# Redesigning a minibinder against a bacterial cupin domain-containing protein

The target was a cupin domain-containing protein from bacteria, and the binder was a 70-residue minibinder.

Target sequence: MAIDWKREDSPKDGASALTEDTPSRPFVFDVSEIPGRTNIEILGDTEETAPLLEVLGRDLVTRTLVQTPTLCVYHETAAPGARVAPHRHGTHQVMYVLRGALFFGAKRVGPGMGYFTPDKPYSWRAGEAGAEWIEIHSGLAGIFTDPGGA

Starting binder: MEKLLKRILERLKKEYPNSEIGRIMIKAIEEVLAAASSGSSSSSSMSYVLAGYNKNLLYRVLKAIREEEK

A model of the two together, with the target as the first chain:
């Protein structure tokens, strides 16, 4: 069964516990109460943003669970066959799969499995059911595609 | 892209000058723009657009920009 990667039953415009500032107190979060957005919804799909969309992926929804200068946690869902181009984030990164599968090259990463990169370039594609995962970064992530990785 | 980055920068400075994450985004964009004016044209220039970004904040800024162009 395909994952409901759009999660259309979640809020489209909702208050998030997260703001543009680092949280100063402990808090509980619930994915069902956090609005998700695609990269197209965030960036727009224009000639200026198309190269970024190729790297970031067009067919996934991101929800920010935690964002601080030293720890970022996201909930991600991706459509079947969604993919991203090679890139790195400038941080250590974990992706922990909850449902469906991600493929890093020929390696299938399914529920209960994860992927770690120490700021080395990577790419992925989602399986035929899509994918749902938790993504963790050791800080605020950038996007780097420069020739240093080529 | 430089034109879009300048518009994002302008709005961040006006609307979010005291936000910690807003300041990180401002600094990242300023570094990208400074590199572009020095003649560097590497793809890493685009990478700084998203450095330290809050996707909710970026969404609000870009949505406002798109709405003003309609």
């Amino acid at each position: 069964m395909a994952i409901d990667w759009k999660r259309e039953d979640s809020p489209k415009d909702g208050a998030s516990a997260l703001t543009e500032d680092t949280p100063s107190r402990p808090f509980v979060f619930d994915v069902s109460e956090i609005p998700g957005r695609t990269n197209i919804e965030i960036l727009g799909d224009t000639e200026e943003t198309a190269p970024l969309l190729e790297v970031l992926g067009r067919d996934l929804v991101t929800r920010t669970l935690v964002q601080t200068p030293t720890l970022c946690v996201y909930h991600e869902t991706a459509a079947p066959g969604a993919r991203v181009a090679p890139h790195r984030h400038g941080t250590h990164q974990v992706m922990y799969v909850l449902r469906g599968a991600l493929f890093f090259g020929a390696k299938r990463v399914g529920p209960g499995m994860g992927y770690f990169t120490p700021d080395k370039p990577y790419s992925w594609r989602a399986g035929e059911a899509g994918a749902e995962w938790i993504e963790i970064h050791s800080g605020l992530a950038g996007i780097f595609t420069d020739p240093g990785g080529a | 892209m430089e034109k879009l980055l300048k518009r994002i920068l302008e709005r961040l400075k006006k609307e979010y000058p005291n936000s910690e994450i807003g300041r990180i985004m401002i600094k990242a964009i300023e570094e990208v723009l400074a590199a572009a004016s020095s003649g560097s044209s590497s793809s890493s220039s685009m990478s700084y657009v998203l450095a330290g970004y809050n996707k909710n904040l970026l969404y609000r800024v870009l949505k406002a920009i798109r709405e003003e162009e309609k």

Every structure, and every effect on binding described here, is a model's reasonable estimate; none of it was measured.

In the starting model, three binder helices and a long serine-rich loop sat against the target. Helix 3 supplied much of the contact: Lys55, Leu58 and Tyr59 lay against the target's Ile42, and Leu62 against its Leu43. Helix 2 placed Glu20 beside the target's Asp21, Thr22 and Pro69, with Ile24 on Leu140. The loop before helix 3 ran near the target's Gln67 and its 140s segment. Each variant below was built on the template, meaning the best design so far.

## 1. Ile21 to Lys, Tyr59 to Glu

Ile21 to Lys, in helix 2, and Tyr59 to Glu, in helix 3, were predicted to be severely damaging together, so the template stayed. Ile21 had rested on the target's Glu20, and Tyr59 on Arg37, Glu41 and Ile42. The model found no reliable placement for the variant, leaving no new contacts to compare. A likely reason is that both edits put charge where nonpolar or aromatic surface had been buried.

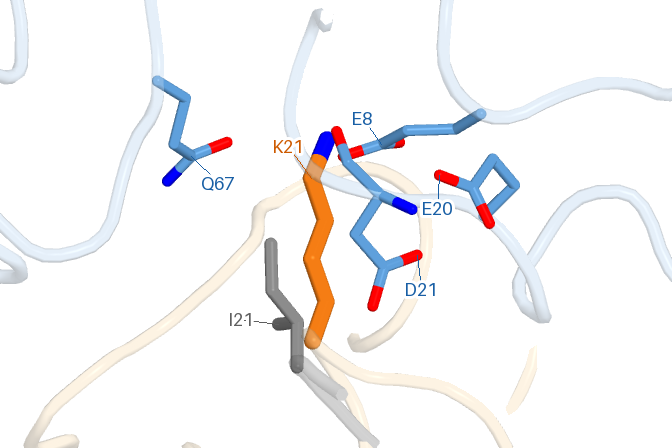
Ile21 to Lys near the target's Glu20, Asp21 and Gln67, with the old side chain gray, the new one orange and the target's residues blue. The close-ups each come from a single predicted structure, whose polar contacts are dashed; the description keeps to bonds found in a majority of the models.

## 2. Gly52 to Lys, Leu62 to Met

Gly52 to Lys, in the loop before helix 3, and Leu62 to Met, within that helix, gave a variant that outperformed the template in silico and replaced it. Lys52 settled against the target's Leu140, where glycine had made only slight contact. Met62 kept Leu43 and added Ile42, perhaps because its flexible nonpolar chain suits that greasy patch. Leu50 also gained backbone pairing with Ile143. The two edits' shares cannot be separated.

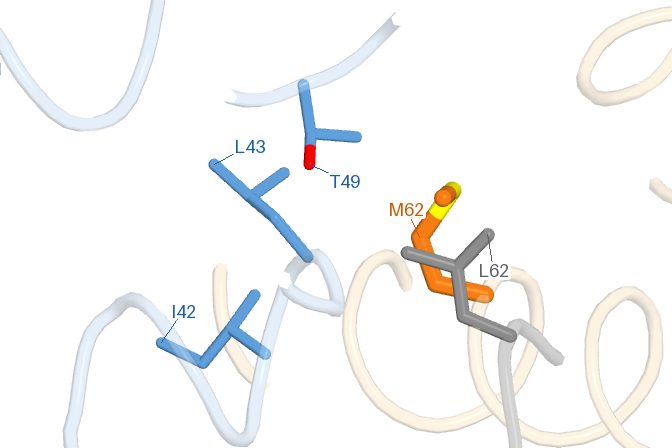
Leu62 to Met beside the target's Ile42, Leu43 and Thr49.

## 3. Arg7 to Lys, Tyr53 to Met, Asn54 to Ser

Arg7 to Lys, in helix 1, was combined with Tyr53 to Met and Asn54 to Ser, in the loop before helix 3. This variant was predicted to bind more tightly and became the template. Lys7 formed a salt bridge with the target's Glu48, where Arg7 had made no lasting contact. Met53 kept its backbone pairing with Ala141 but touched less of the neighboring loop, and Ser54 kept the hydrogen bond to Gln67. Lys55 lost contacts with Gln67, Tyr74 and Glu76, so the new salt bridge may have helped offset real losses.

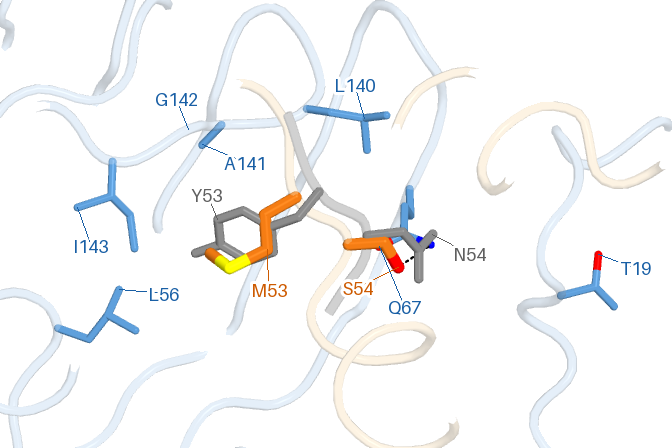
Tyr53 to Met and Asn54 to Ser near the target's Gln67, Ala141 and Ile143.

## 4. Leu4 to Pro, Tyr16 to Lys, Ala51 to Ile

Leu4 to Pro, in helix 1, Tyr16 to Lys, in the loop after it, and Ala51 to Ile, in the long loop, were together predicted to be highly damaging. The template was kept. Pro4 still touched the target's Glu48, but Lys7 lost its salt bridge there. Lys16 no longer held Glu20, and backbone pairing with Gly142 and Ile143 disappeared. Proline commonly disturbs helices, which may have contributed, though the edits were not tested apart.

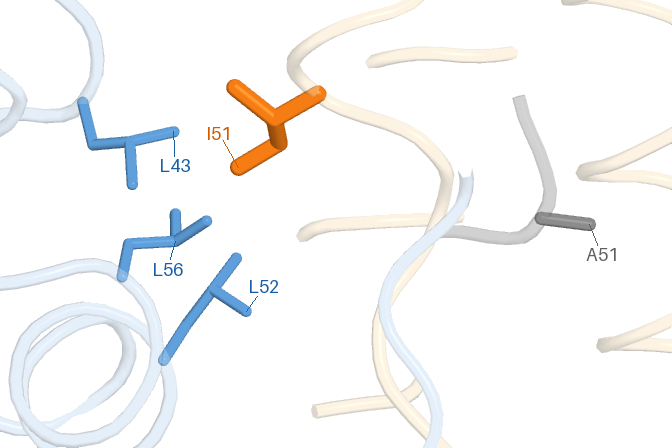
Ala51 to Ile near the target's Leu43, Leu52 and Leu56, with the old binder laid onto the new pose.

## 5. Tyr48 to Val, Asn56 to Asp, Arg60 to Asn

Tyr48 to Val, in the long loop, joined Asn56 to Asp and Arg60 to Asn, both in helix 3. The variant outperformed the template in silico and took its place. Val48 now rested on the target's Phe144. Asp56 packed on Thr19 and hydrogen-bonded to Thr64, whereas Asn56 had made only passing contact. Arg60 gave up a salt bridge with the target's Glu20, and Asn60 put nothing lasting in its place. The polar match between Asp56 and Thr64 is one plausible source of the gain.

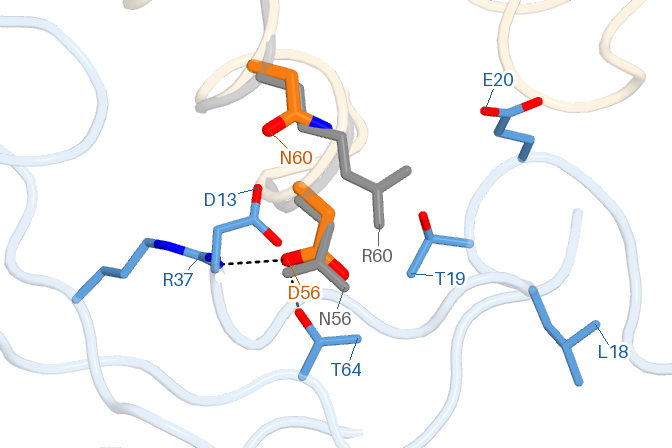
Asn56 to Asp and Arg60 to Asn near the target's Thr19, Glu20 and Thr64.

## 6. Lys55 to Gln, Arg66 to Phe

Lys55 to Gln, at the start of helix 3, and Arg66 to Phe, near its end, were predicted to weaken binding greatly. The template did not change. Gln55 still lay on Ile42 and Thr62 but lost Tyr74, the hydrogen bond to Thr62 and the salt bridge with Glu76. Arg66 had hydrogen-bonded to the backbone of Glu41 and Leu43; Phe66 packed on Thr46 instead. Phenylalanine's side chain cannot make such hydrogen bonds, which may explain part of the drop.

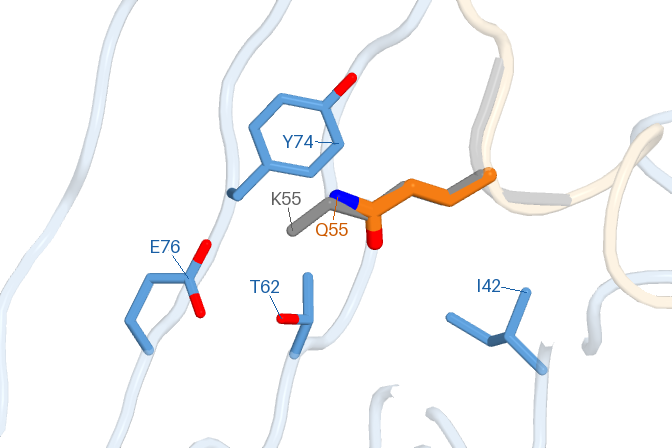
Lys55 to Gln near the target's Ile42, Thr62, Tyr74 and Glu76.

## 7. Leu50 to Ile, Ala51 to Val

Leu50 to Ile and Ala51 to Val, neighbors in the long loop, underperformed in silico, and the template remained. Locally, the contacts looked richer: Ile50 touched Leu52 and kept its backbone pairing with Ile143, while Val51 paired with Gly142 and packed on Phe144. Farther away, the binder's Glu20 lost contacts with the target's Glu20, Asp21 and Thr22. Why these loop edits should have disturbed helix 2 is not clear from the contacts.

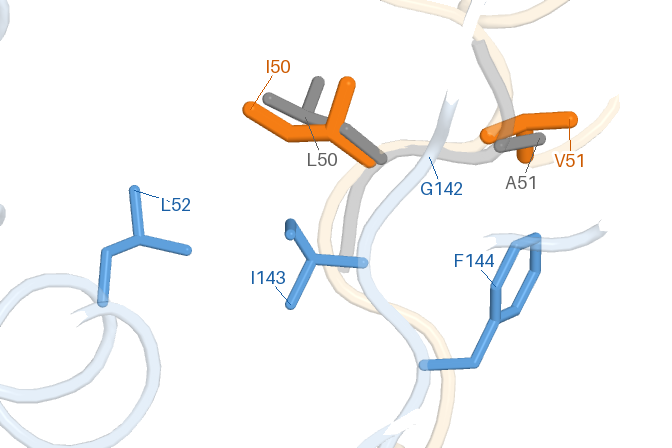
Leu50 to Ile and Ala51 to Val near the target's Leu52, Gly142, Ile143 and Phe144.

## 8. Glu20 to Lys, Leu50 to Ile, Ser54 to Ala

Glu20 to Lys, at the start of helix 2, was tried with Leu50 to Ile and Ser54 to Ala in the loop before helix 3. The variant was predicted to be strongly damaging, so it was set aside. Lys20 kept a backbone hydrogen bond to the target's Asp21 but lost the side-chain bonds to Thr22 and the packing on Pro69. Ala54 could no longer hydrogen-bond to Gln67. Losing polar partners at both positions may have outweighed any benefit of a positive charge near Asp21.

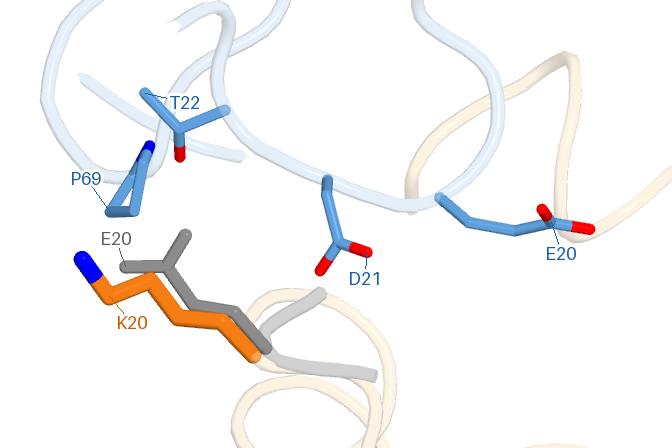
Glu20 to Lys near the target's Glu20, Asp21, Thr22 and Pro69.

## 9. Ser19 to Asp, Lys52 to Ala, Lys55 to Met

Ser19 to Asp, just before helix 2, Lys52 to Ala, in the long loop, and Lys55 to Met, in helix 3, were predicted to bind far more weakly as a set. The template held. Ser19 had hydrogen-bonded to the backbone of the target's Glu20; Asp19 lost that and sat close to Asp21, where like charges would be expected to repel. Ala52 made the same slight contacts as Lys52. Met55 kept Ile42 but lost Thr62, Tyr74 and Glu76.

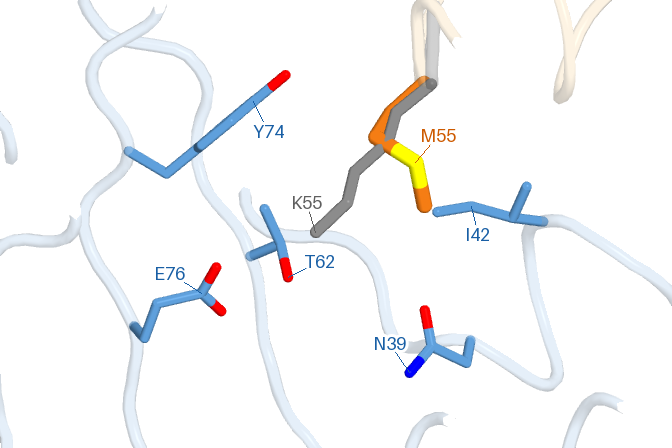
Lys55 to Met near the target's Ile42, Thr62, Tyr74 and Glu76.

## 10. Lys52 to Gly, Lys55 to Tyr, Asp56 to Asn

Lys52 to Gly, in the long loop, and Lys55 to Tyr and Asp56 to Asn, in helix 3, made a variant that was predicted to be damaging. It was not carried forward. Gly52 gained backbone pairing with Ala141, and Tyr55 still packed on Ile42 and Thr62. However, Tyr55 lost the salt bridge with Glu76, and Asn56 lost both Thr19 and the hydrogen bond to Thr64. Those missing polar contacts may account for some of the decline.

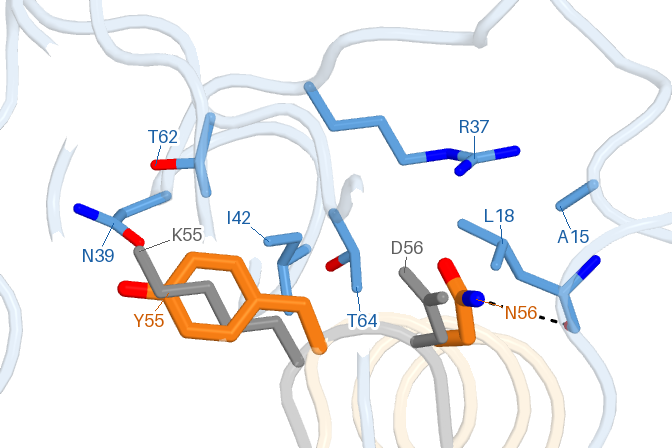
Lys55 to Tyr and Asp56 to Asn near the target's Ile42, Thr62 and Thr64.

## 11. Ala51 to Pro, Lys55 to Ile

Ala51 to Pro, in the long loop, and Lys55 to Ile, in helix 3, were predicted to be advantageous together, and the variant became the template. Ile55 packed on Ile42 and Tyr74, giving up the polar contacts with Thr62 and Glu76. Pro51 touched the 140s segment only lightly, yet neighboring Val48 gained Leu52 and backbone pairing with Thr145. Ile55's nonpolar fit is a possible contributor, but the contacts do not settle which edit mattered.

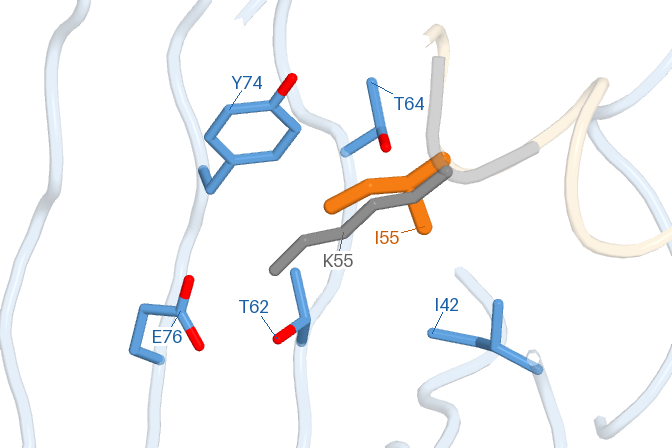
Lys55 to Ile near the target's Ile42, Thr62, Tyr74 and Glu76.

## 12. Met46 to Lys, Ile55 to Phe

Met46 to Lys, in the long loop, and Ile55 to Phe, in helix 3, were predicted to be tolerated, with essentially no change. The template was retained. Met46 had no lasting target contact, and Lys46 only brushed Thr145. Phe55 kept Tyr74 but lost Ile42. Aromatic contact with Tyr74 may have made up for that loss.

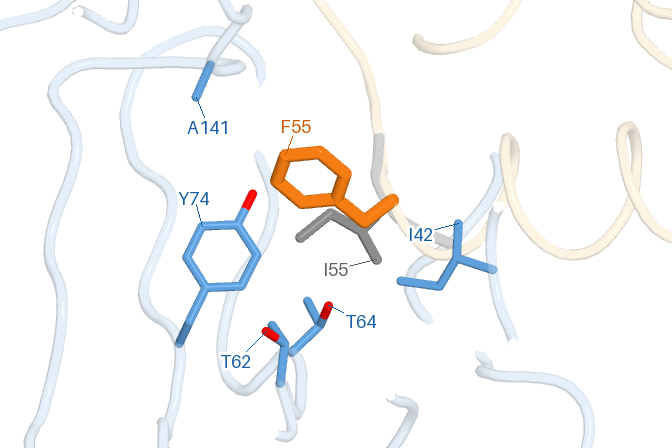
Ile55 to Phe near the target's Ile42, Thr62 and Tyr74.

## 13. Val49 to Ile, Leu50 to Lys

Val49 to Ile and Leu50 to Lys, side by side in the long loop, greatly underperformed the template in silico, and it stayed in place. The binder shifted in the model. Val49 had packed on Phe144, while Ile49 made only light contacts; Lys50 lost both Leu52 and the backbone pairing with Ile143. A charged side chain is a poor replacement for leucine beside Leu52, which may have contributed.

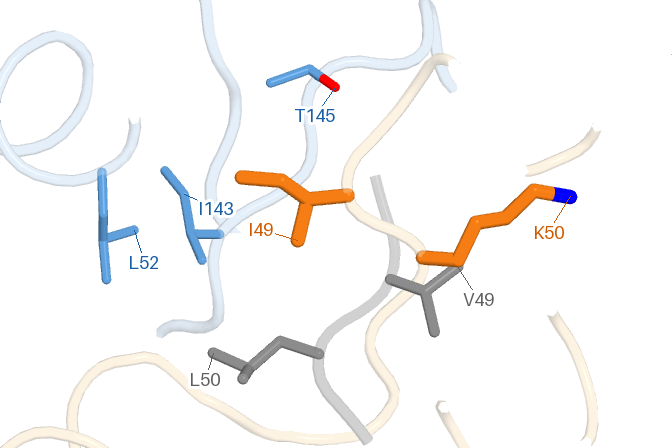
Leu50 to Lys and Val49 to Ile near the target's Leu52, Ile143 and Thr145, with the old binder laid onto the new pose.

## 14. Leu4 to Arg, Val49 to Leu

Leu4 to Arg, in helix 1, and Val49 to Leu, in the long loop, were predicted to be severely damaging as a pair. The template was unchanged. Leu4 had lightly touched the target's Glu48, Thr49 and Leu52, and Val49 had packed on Phe144. The model could not place this variant dependably, so its contacts offer no explanation.

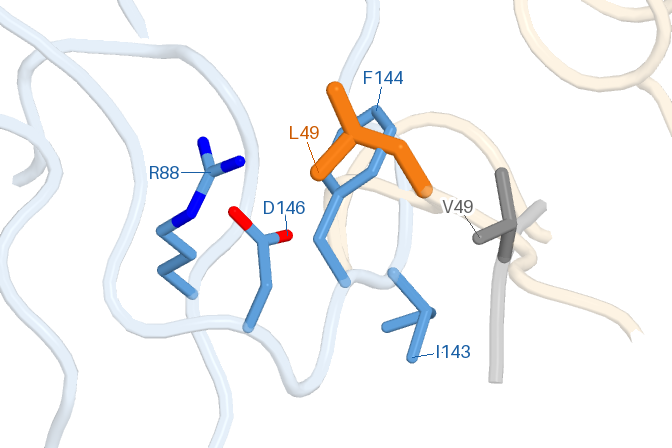
Val49 to Leu near the target's Ile143, Phe144 and Asp146, with the variant laid onto the earlier design's pose.

## 15. Lys52 to Thr, Arg66 to Pro

Lys52 to Thr, in the long loop, and Arg66 to Pro, near the end of helix 3, were predicted to weaken binding severely, leaving the template as it was. Thr52 packed on Leu140, but Pro66 lost the hydrogen bonds Arg66 had made to the backbone of Glu41, Ile42 and Leu43. Lys7 also lost its salt bridge with Glu48. Proline has no polar side chain to replace arginine's bonds, a likely part of the problem.

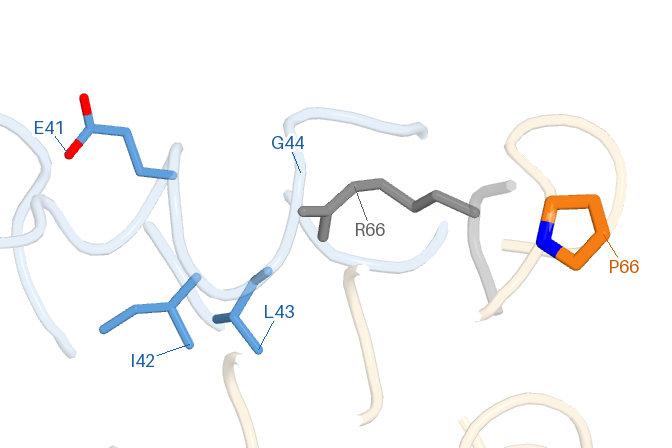
Arg66 to Pro near the target's Glu41, Ile42, Leu43 and Gly44.

## 16. Leu50 to Phe, Asp56 to Glu

Leu50 to Phe, in the long loop, and Asp56 to Glu, in helix 3, were predicted to be neutral overall, and the template was kept. Phe50 held Leu52 and the backbone pairing with Ile143, and also packed on Ile143. Glu56 kept Thr19 and the hydrogen bond to Thr64 while adding a salt bridge with Arg37. Both edits preserved the character of the original side chains, which fits the small effect, although the added contacts brought no predicted gain.

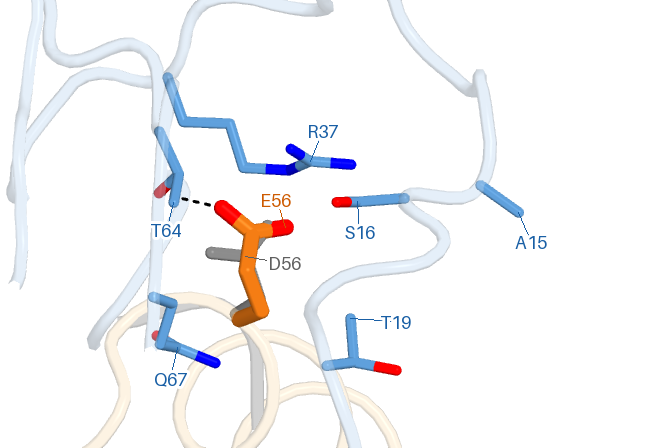
Asp56 to Glu near the target's Ser16, Thr19, Arg37 and Thr64.

## The best design

The best design overall was the variant that introduced Pro51 and Ile55. It was predicted to be far better than the starting design.

Final binder: MEKLLKKILERLKKEYPNSEIGRIMIKAIEEVLAAASSGSSSSSSMSVVLPKMSIDLLYNVMKAIREEEK

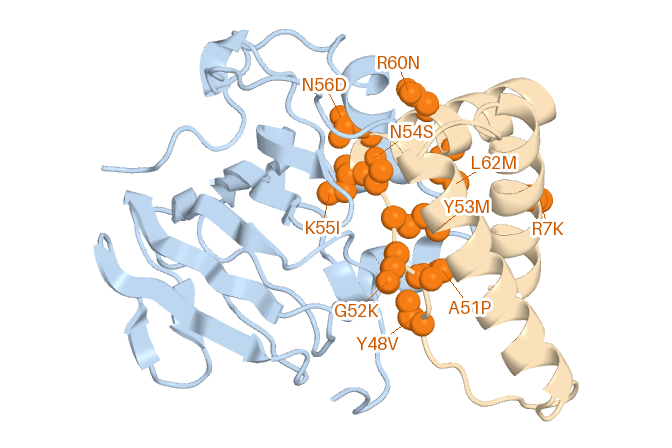
The whole final complex, with the target pale blue, the binder pale orange and the side chains that differ from the start shown as orange spheres.

## What this target wants from a binder

The predictions favor a nonpolar face on helix 3. Leu58, Tyr59 and Met62 covered the target's Ile42 and Leu43, with Tyr59 also reaching Arg37 and Glu41. At position 55, Ile and Phe scored alike in their settings, while Gln, Met and Tyr appeared only in weaker combinations. Being nonpolar was therefore no guarantee.

Polar side chains appeared to matter around that face. An acid at position 56 reached Thr64, and Arg66 held the backbone near Glu41 to Leu43; both replacements of Arg66 came in heavily damaged variants. Ser54 paired with Gln67, and Lys7 with Glu48.

In helix 2 and just before it, the predictions favor keeping Ser19, Glu20 and Ile21 near the target's Glu20, Asp21 and Pro69. An acid at position 19 risks repulsion from Asp21.

In the long loop, backbone pairing with the target's 141 to 145 segment recurred in the better models. Val49 and a large nonpolar residue at position 50, Leu or Phe, look safest; Ile50 and Lys50 appeared only in setbacks. Proline within helix 1 or late in helix 3 is best avoided, though Pro51 in the loop was part of a gain. Because every variant combined edits, these preferences remain tentative for any single position.